Mutating a minibinder against an acyl-CoA thioesterase

A tyrosine near the end of a β-strand was the landmark of this site on an acyl-CoA thioesterase from Cystobacterineae. The target sequence, possibly a single domain of the enzyme, was: MGSPTPHALEVSSAVRTRVTFSETDAVGAVHHRCAVVWFERAREAYFRERGVGVASYAARGLYLAVRELTVRYDSFVSYDDELEIRVALTHLGRVALELSYRVDDLTTGALALRGTTTMVAVEARPPSPVPVLGRIRFDRQPFVPLVIPRAALWGED

The starting minibinder had 63 residues: LRVEAEDGTLVIRDDEGRQVGTAEVEPLSDNRVRVRVYAEDSRYDAEQLLAFVASYVEAVFRQ

Backbone model:
């Protein structure tokens, strides 16, 4: 599996984390659900670094709900491994966007996970009993040139 | 919530039988797996649904 392209590195964000004991099961394997937390951390960093933090979402009355999640579990991840979770914008529309992720295991040198979140704008706070689809309210213009294909992030050629 | 397998797809329903999402689990080579989760009800997003069905995903993967 190849590395992200130079452009993908430039327009993405990354966070590092170390696998905790609570993230592993009795045989030392990382729980499949941990991808959700890792992707969330990277996603928050992506937007925060570009002036759109979680508080900015709430102040604008906008929430992004994940409509579709894909995860490919490429290799085993162990307790105490250091991970780098990298995220980039791979689709941007008026009501929805897609972020794509790669998780590299820096301890082993392996690609651990790849994934996507397709997210839709909603006007009400989750979990709302009244679903209202909305529009993305942050300024999308600075993000348009940051959109890359998934393959550029995942190193697929 | 409860999970039912239907032709290789996991269907997720609330306690009233309403479908709230689906999950597709695809075994890949070398014990790798690909999971896709769709949220079909605004009460739950796809990340919440994955967290709910993680044990089913792990059981399928380990076979």
């Amino acid at each position: 599996m190849g590395s992200p392209t130079p452009h993908a590195l430039e327009v993405s964000s990354a966070v590092r984390t170390r696998v905790t004991f609570s993230e592993t099961d009795a045989v030392g394997a990382v729980h499949h659900r941990c991808a959700v937390v890792w992707f969330e951390r990277a996603r928050e960093a992506y937007f925060r670094e570009r002036g759109v933090g979680v508080a900015s979402y709430a102040a604008r009355g906008l929430y992004l709900a994940v409509r579709e999640l894909t995860v490919r579990y490429d290799s085993f991840v162990s307790y105490d491994d250091e991970l780098e979770i990298r995220v980039a914008l791979t689709h941007l529309g008026r009501v929805a966007l897609e972020l794509s992720y790669r998780v590299d295991d820096l301890t082993t040198g392996a690609l651990a996970l790849r994934g996507t979140t397709t997210m839709v704008a909603v006007e009400a706070r989750p979990p709302s009993p009244v679903p209202v689809l909305g529009r993305i309210r942050f300024d999308r213009q600075p993000f348009v040139p940051l959109v890359i294909p998934r393959a550029a992030l995942w190193g697929e050629d | 919530l409860r999970v039912e397998a239907e032709d290789g797809t996991l269907v997720i329903r609330d306690d009233e039988g309403r479908q709230v999402g689906t999950a597709e689990v695809e075994p890949l080579s070398d014990n790798r797996v690909r999971v896709r989760v769709y949220a079909e009800d605004s009460r739950y997003d796809a990340e919440q649904l994955l967290a709910f069905v993680a044990s089913y995903v792990e059981a399928v993967f380990r076979q």

All structures and changes in binding came from computation, and none was measured. At the start, the binder's fourth strand paired with the target strand running from Arg67 to Tyr73, while its helix lay against target His32, Val36 and Leu69. Each design added mutations to the current lead, the best binder so far, and was compared with it. Mutations came in groups, so their individual roles could only be inferred.

1. With Ser42 to Thr, Asp45 to Tyr and Phe61 to Tyr, predicted affinity declined. Tyr61, in the helix, reached target Tyr73 and Phe76 as well as His32. In the binder's loop, however, Thr42 gave up target Pro131, and Tyr45 kept target Ala65 but lost Val66. These losses may have outweighed the gain.

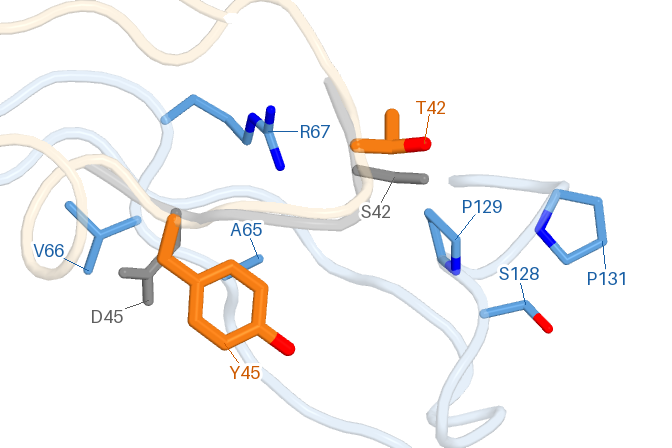
Asp45 to Tyr and Ser42 to Thr near target Ala65, Val66 and Pro131, with old side chains gray, new ones orange and target residues blue. In every panel, a dashed line is a polar contact in that particular model; a bond that most other predictions lack is treated as absent in the text.

2. The design with Arg34 to Asn, Ser42 to Thr and Asp45 to Phe was predicted to perform far worse than the current lead. It could not be placed reliably on the target, so no new contacts could be read. As in design 1, an aromatic ring replaced Asp45 alongside Thr42, a pairing the loop may have accommodated poorly.

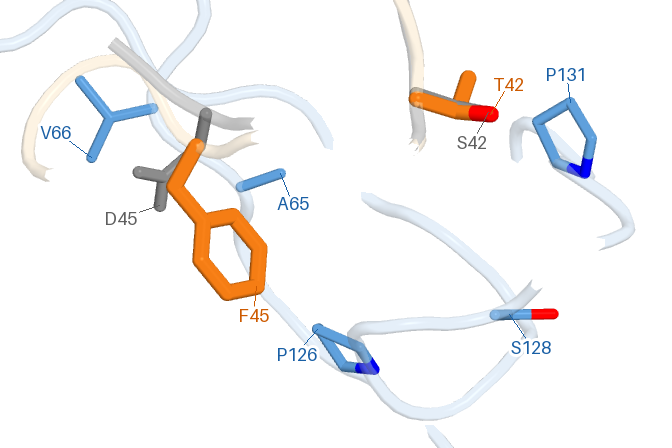
Asp45 to Phe and Ser42 to Thr, overlaid on the earlier pose near target Ala65, Val66 and Pro131.

3. Under Val33 to Glu, Arg34 to Glu and Tyr38 to Ile, all in the pairing strand, computed affinity went up. Glu33 kept its hold on target Tyr73 and added a hydrogen bond to target His32. Glu34 settled against target Arg72, which Arg34 had only grazed, plausibly because opposite charges replaced like ones. Ile38 touched target Glu68, as the tyrosine had. This design became the current lead.

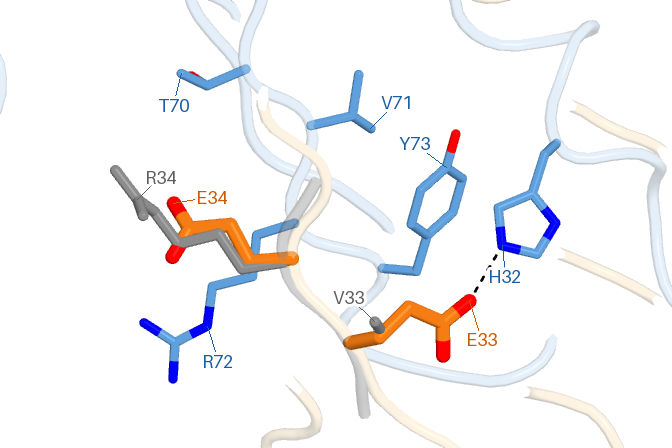
Val33 to Glu and Arg34 to Glu beside target His32, Arg72 and Tyr73.

4. For the helix mutations Glu47 to Asp, Leu50 to Phe and Glu58 to Ser, predicted affinity held steady. Asp47 preserved the salt bridge to target Arg43, and Phe50 extended its packing to target His32 and Arg33. Ser58 removed a like charge near target Asp25 but made less contact with His32. Gains and losses may have cancelled, and the lead stayed unchanged.

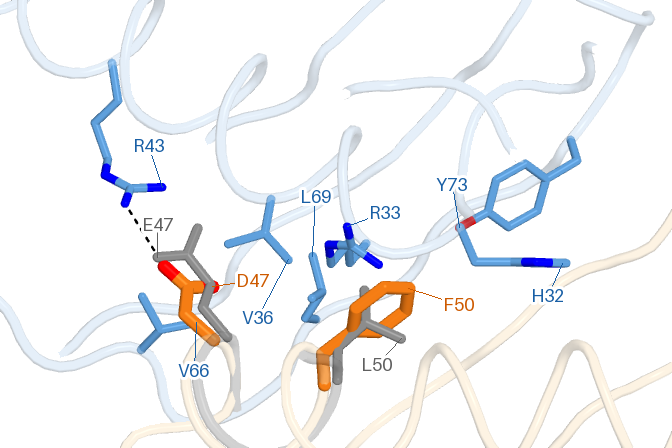
Glu47 to Asp and Leu50 to Phe among target His32, Val36, Arg43 and Leu69.

5. With Ser42 to Ala, Ala54 to Trp and Phe61 to Arg, the binder was predicted to perform far better than the current lead. Ala54, in the helix, had touched target His32 and Arg33. The larger tryptophan spanned target His32 and Tyr73 and hydrogen-bonded to the tyrosine. It was the likeliest source of the gain, since Ala42 lost a hydrogen bond to the backbone of target Pro131 and Arg61 made no lasting contact. All three mutations were carried forward.

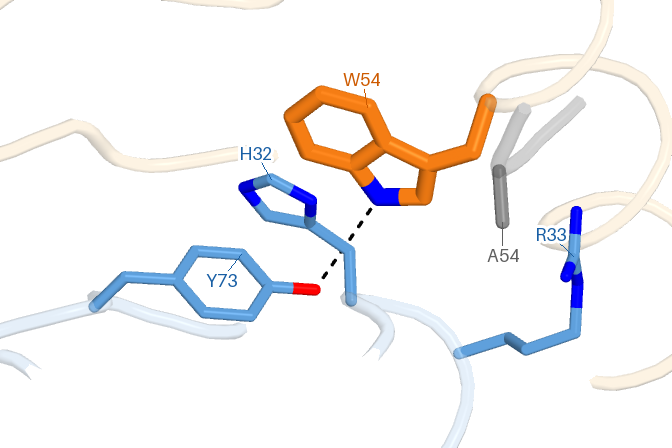
Ala54 to Trp beside target His32, Arg33 and Tyr73.

6. Under Leu28 to Ala, Val35 to Ala and Trp54 to Glu, expected affinity fell sharply, and no dependable bound structure emerged. In the lead, these residues had covered target Arg72, Val71 and the His32–Tyr73 pair, respectively. Removing so much nonpolar surface at once probably left too little to seat the binder.

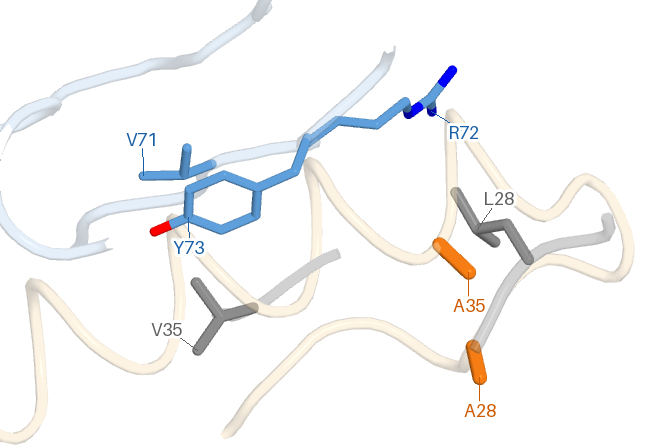
Val35 to Ala and Leu28 to Ala, overlaid on the earlier pose near target Val71, Arg72 and Tyr73.

7. For Leu28 to Met, Ile38 to Leu and Ala39 to Arg, modelled affinity declined steeply. Met28, in the third strand, lost leucine's contact with target Arg72. Yet Leu38 added contact with target Arg67, and Arg39 hydrogen-bonded to the backbone of target Val132. The contacts did not explain so large a drop, though placing Arg39 beside the positive target Arg67 may have contributed.

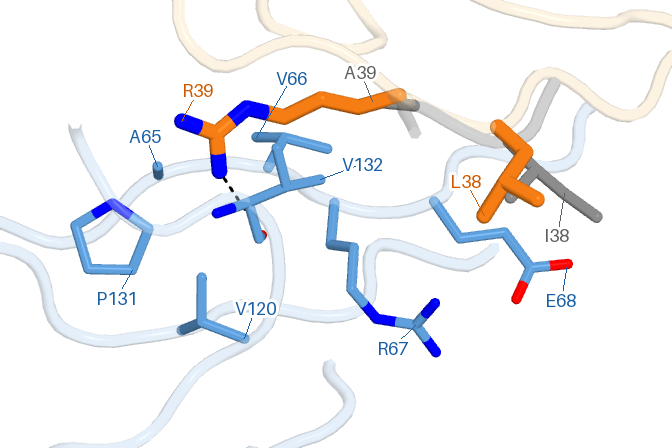
Ala39 to Arg and Ile38 to Leu near target Arg67, Glu68 and Val132.

8. The design with Val35 to Met, Val37 to Leu and Ala39 to Arg performed worse than the current lead in the prediction. Strand pairing survived, Leu37 gained packing against target Leu69, and Arg39 bonded to the backbone of target Val66. But Met35 no longer packed against target Val71, and binder Glu33 lost its side-chain contacts with target His32 and Tyr73. The β-branched valines, which favor strands, may have supported this edge better.

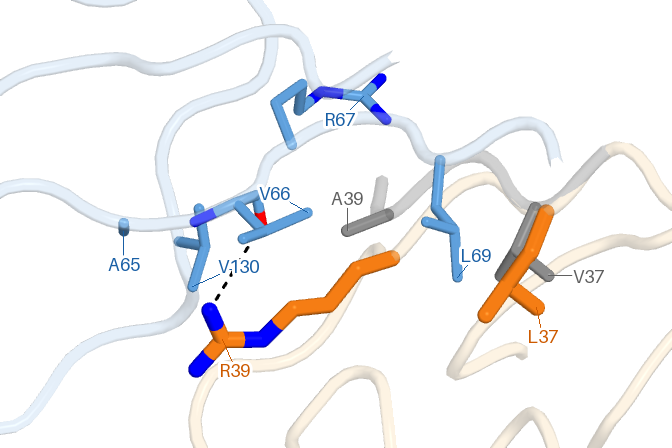
Ala39 to Arg and Val37 to Leu along target Val66, Arg67 and Leu69.

9. Under Arg32 to Met, Glu33 to Arg and Arg43 to Trp, predicted affinity went down. Met32 lay along target Tyr73 through Phe76 but could not replace arginine's salt bridge to target Asp74. Binder Arg33 kept only the backbone bond to target Tyr73. In the loop, Trp43 gained contact with target Val130, apparently too little to compensate.

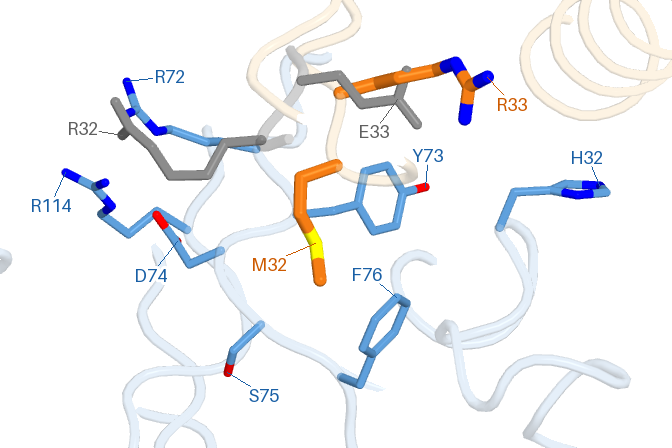
Arg32 to Met and Glu33 to Arg near target His32, Tyr73, Asp74 and Phe76.

10. For Glu33 to Gln, Ala42 to Leu and Glu47 to Ser, computed affinity declined. Gln33 reproduced the glutamate's contacts, and Leu42 packed along target Pro131 to Leu133. Ser47, short and neutral, lost target Val66 and the salt bridge to target Arg43, both of which aspartate had retained in design 4. That seemed the likeliest cost, although binder Trp54 also lost its hydrogen bond.

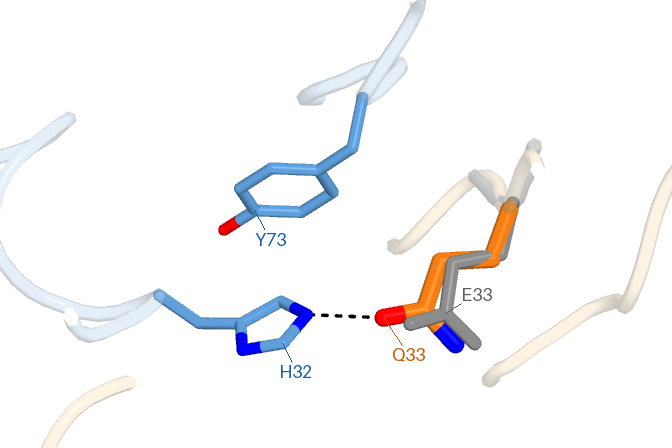
Glu33 to Gln beside target His32 and Tyr73.

11. With Val35 to Leu, Asp45 to Ala and Ala51 to Asp, the binder was expected to perform worse than the current lead. Like methionine before it, Leu35 kept the backbone bond to target Val71 but lost the packing, suggesting that valine's shape mattered. Ala45 only brushed target Val66, where aspartate had rested, while Asp51 in the helix gained contact with target Arg33.

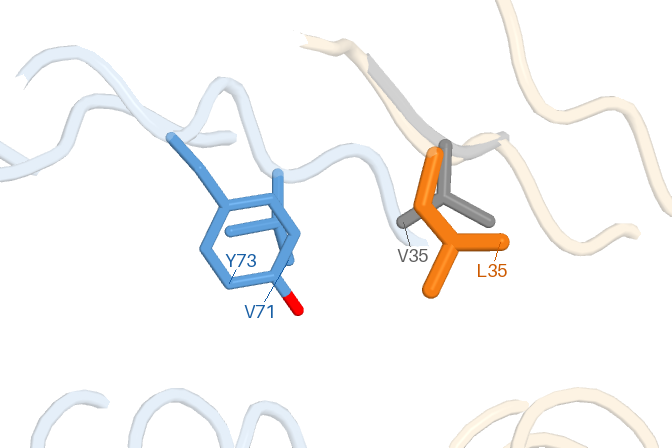
Val35 to Leu near target Val71 and Tyr73.

12. Under Glu33 to Gln, Arg36 to Lys and Ala51 to Gln, modelled affinity went down. Lys36 preserved the salt bridge to target Glu68, and Gln51 hardly reached the target. The losses centered on target His32 and Tyr73: Gln33 kept only its backbone bond to the tyrosine, and binder Trp54 no longer hydrogen-bonded to it.

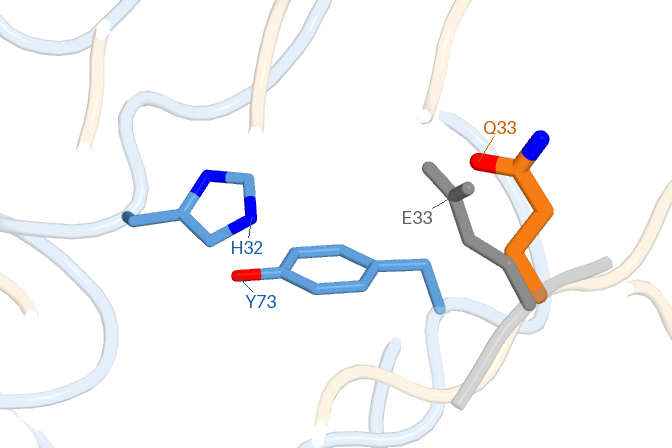
Glu33 to Gln next to target His32 and Tyr73.

13. For Pro27 to Lys, Glu33 to Val and Val37 to Ile, predicted affinity improved. Val33, the original residue, packed against target Tyr73 without the hydrogen bond to His32. Ile37 kept the backbone bond to target Leu69, and position 27 stayed clear of the target. Binder Asn31, Glu34 and Ala46 gained packing, although Arg36 lost its salt bridge and Trp54 its hydrogen bond. The contacts gave no clear explanation, but valine and lysine may have suited their strands better than glutamate and proline. This design became the current lead.

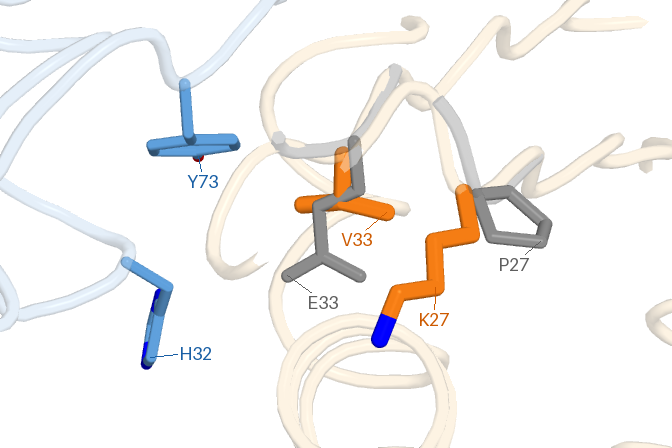
Glu33 to Val and Pro27 to Lys, with target His32 and Tyr73.

14. The design with Asn31 to Phe, Glu34 to Ile and Arg61 to Phe was predicted to perform worse than the current lead. Phe31 touched target Phe76, as asparagine had, and Phe61 traded that residue for target Ala29 and Tyr73. Ile34 lay against target Arg72 but could not form glutamate's salt bridge, a plausible cost. Binder Leu28, Val33 and Val35 also lost their previous packing partners.

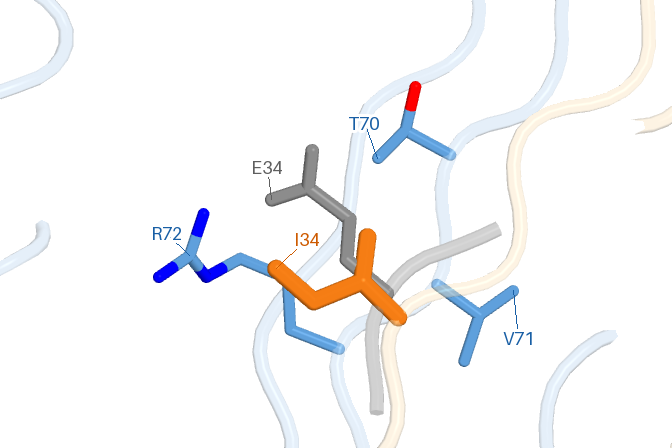
Glu34 to Ile beside target Thr70, Val71 and Arg72.

15. Under Arg32 to Phe, Ala51 to His and Trp54 to Tyr, computed affinity dropped a long way. Phe32, like methionine earlier, exchanged the salt bridge to target Asp74 for broader packing. Tyr54 touched target His32 but no longer Tyr73, and His51 found no stable partner. Binder Glu34 also lost its salt bridge to target Arg72, so several anchors probably weakened together.

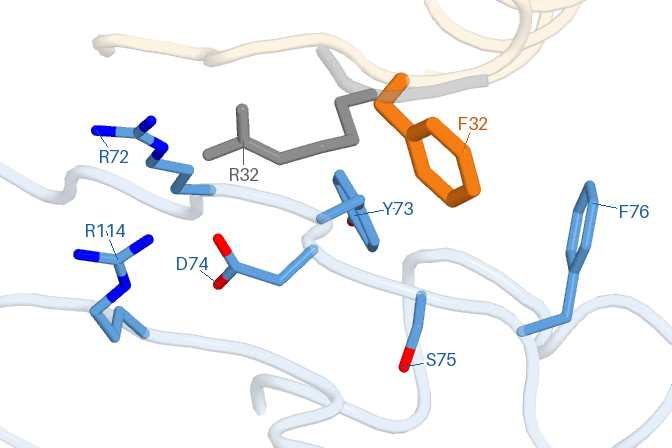
Arg32 to Phe near target Tyr73, Asp74, Ser75 and Phe76.

16. For the helix mutations Ala46 to Tyr, Glu47 to Trp and Trp54 to Val, expected affinity declined sharply. Tyr46 lost alanine's backbone bond to target Val66, Trp47 lost the salt bridge to target Arg43, and Val54 fell short of target Tyr73. The binder shifted on the target, suggesting that two bulky rings did not fit where the start of the helix had sat closely.

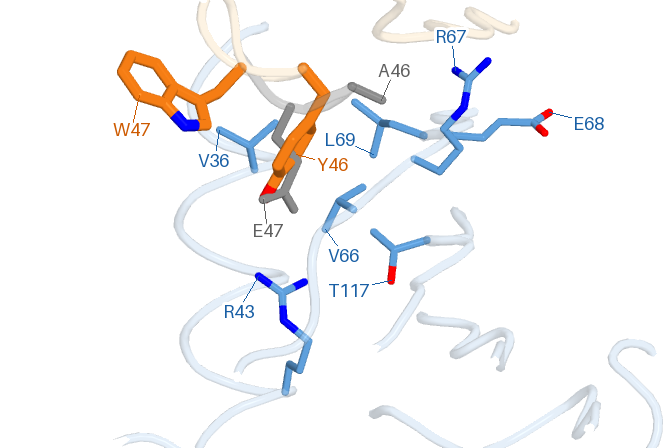
Ala46 to Tyr and Glu47 to Trp among target Val36, Arg43, Val66 and Leu69.

17. With Leu28 to Val, Arg32 to Leu and Ile38 to Thr, the binder performed worse than the current lead in the prediction. The shorter Val28 no longer reached target Arg72. Leu32 touched that arginine but lost the salt bridge to target Asp74, and Thr38 only skimmed target Glu68. Binder Arg36 regained its salt bridge to Glu68, evidently without offsetting the losses.

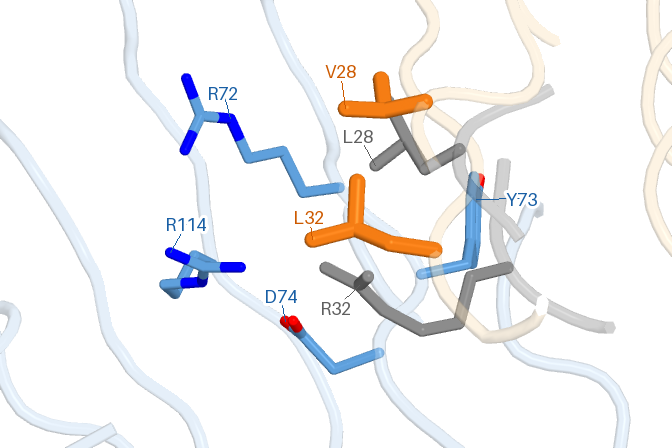
Arg32 to Leu and Leu28 to Val near target Arg72, Tyr73 and Asp74.

Design 13 was the best overall, with a confidently modelled interface and predicted binding far better than the start. It carried Lys27, Glu34, Ile37, Ile38, Ala42, Trp54 and Arg61, and its sequence was: LRVEAEDGTLVIRDDEGRQVGTAEVEKLSDNRVEVRIIAEDARYDAEQLLAFVWSYVEAVRRQ

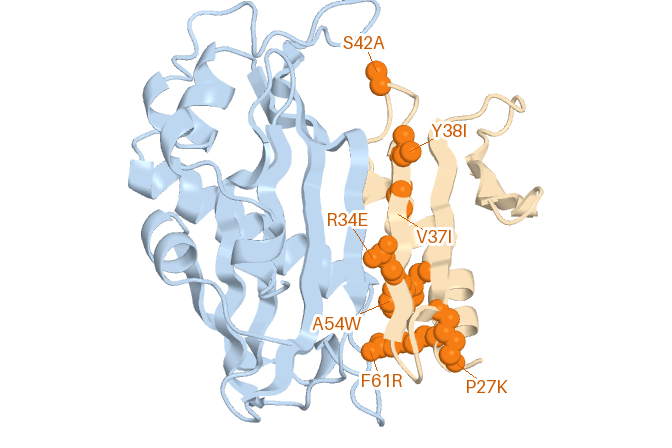
The final complex, with the target pale blue, the binder pale orange and side chains that differ from the start as orange spheres.

The predictions favored a binder whose backbone paired with target Tyr73, Val71, Leu69 and Arg67 through positions 33, 35, 37 and 39. Valine suited 33 and 35, valine or isoleucine 37, and alanine 39. Around this strand, they favored Arg32 opposite target Asp74, and both Glu34 and Leu28 against target Arg72. In the helix, they favored a small residue at 46 beside target Val66, an acidic one at 47 for target Arg43, and tryptophan at 54 spanning target His32 and Tyr73.

The changes to avoid, each seen only alongside other mutations, were nonpolar replacements for Arg32, longer side chains at 35, arginine at 39, aromatic rings at 45 to 47, and anything smaller than tryptophan at 54. Extra packing often failed to improve predicted binding when the same design gave up one of these anchors.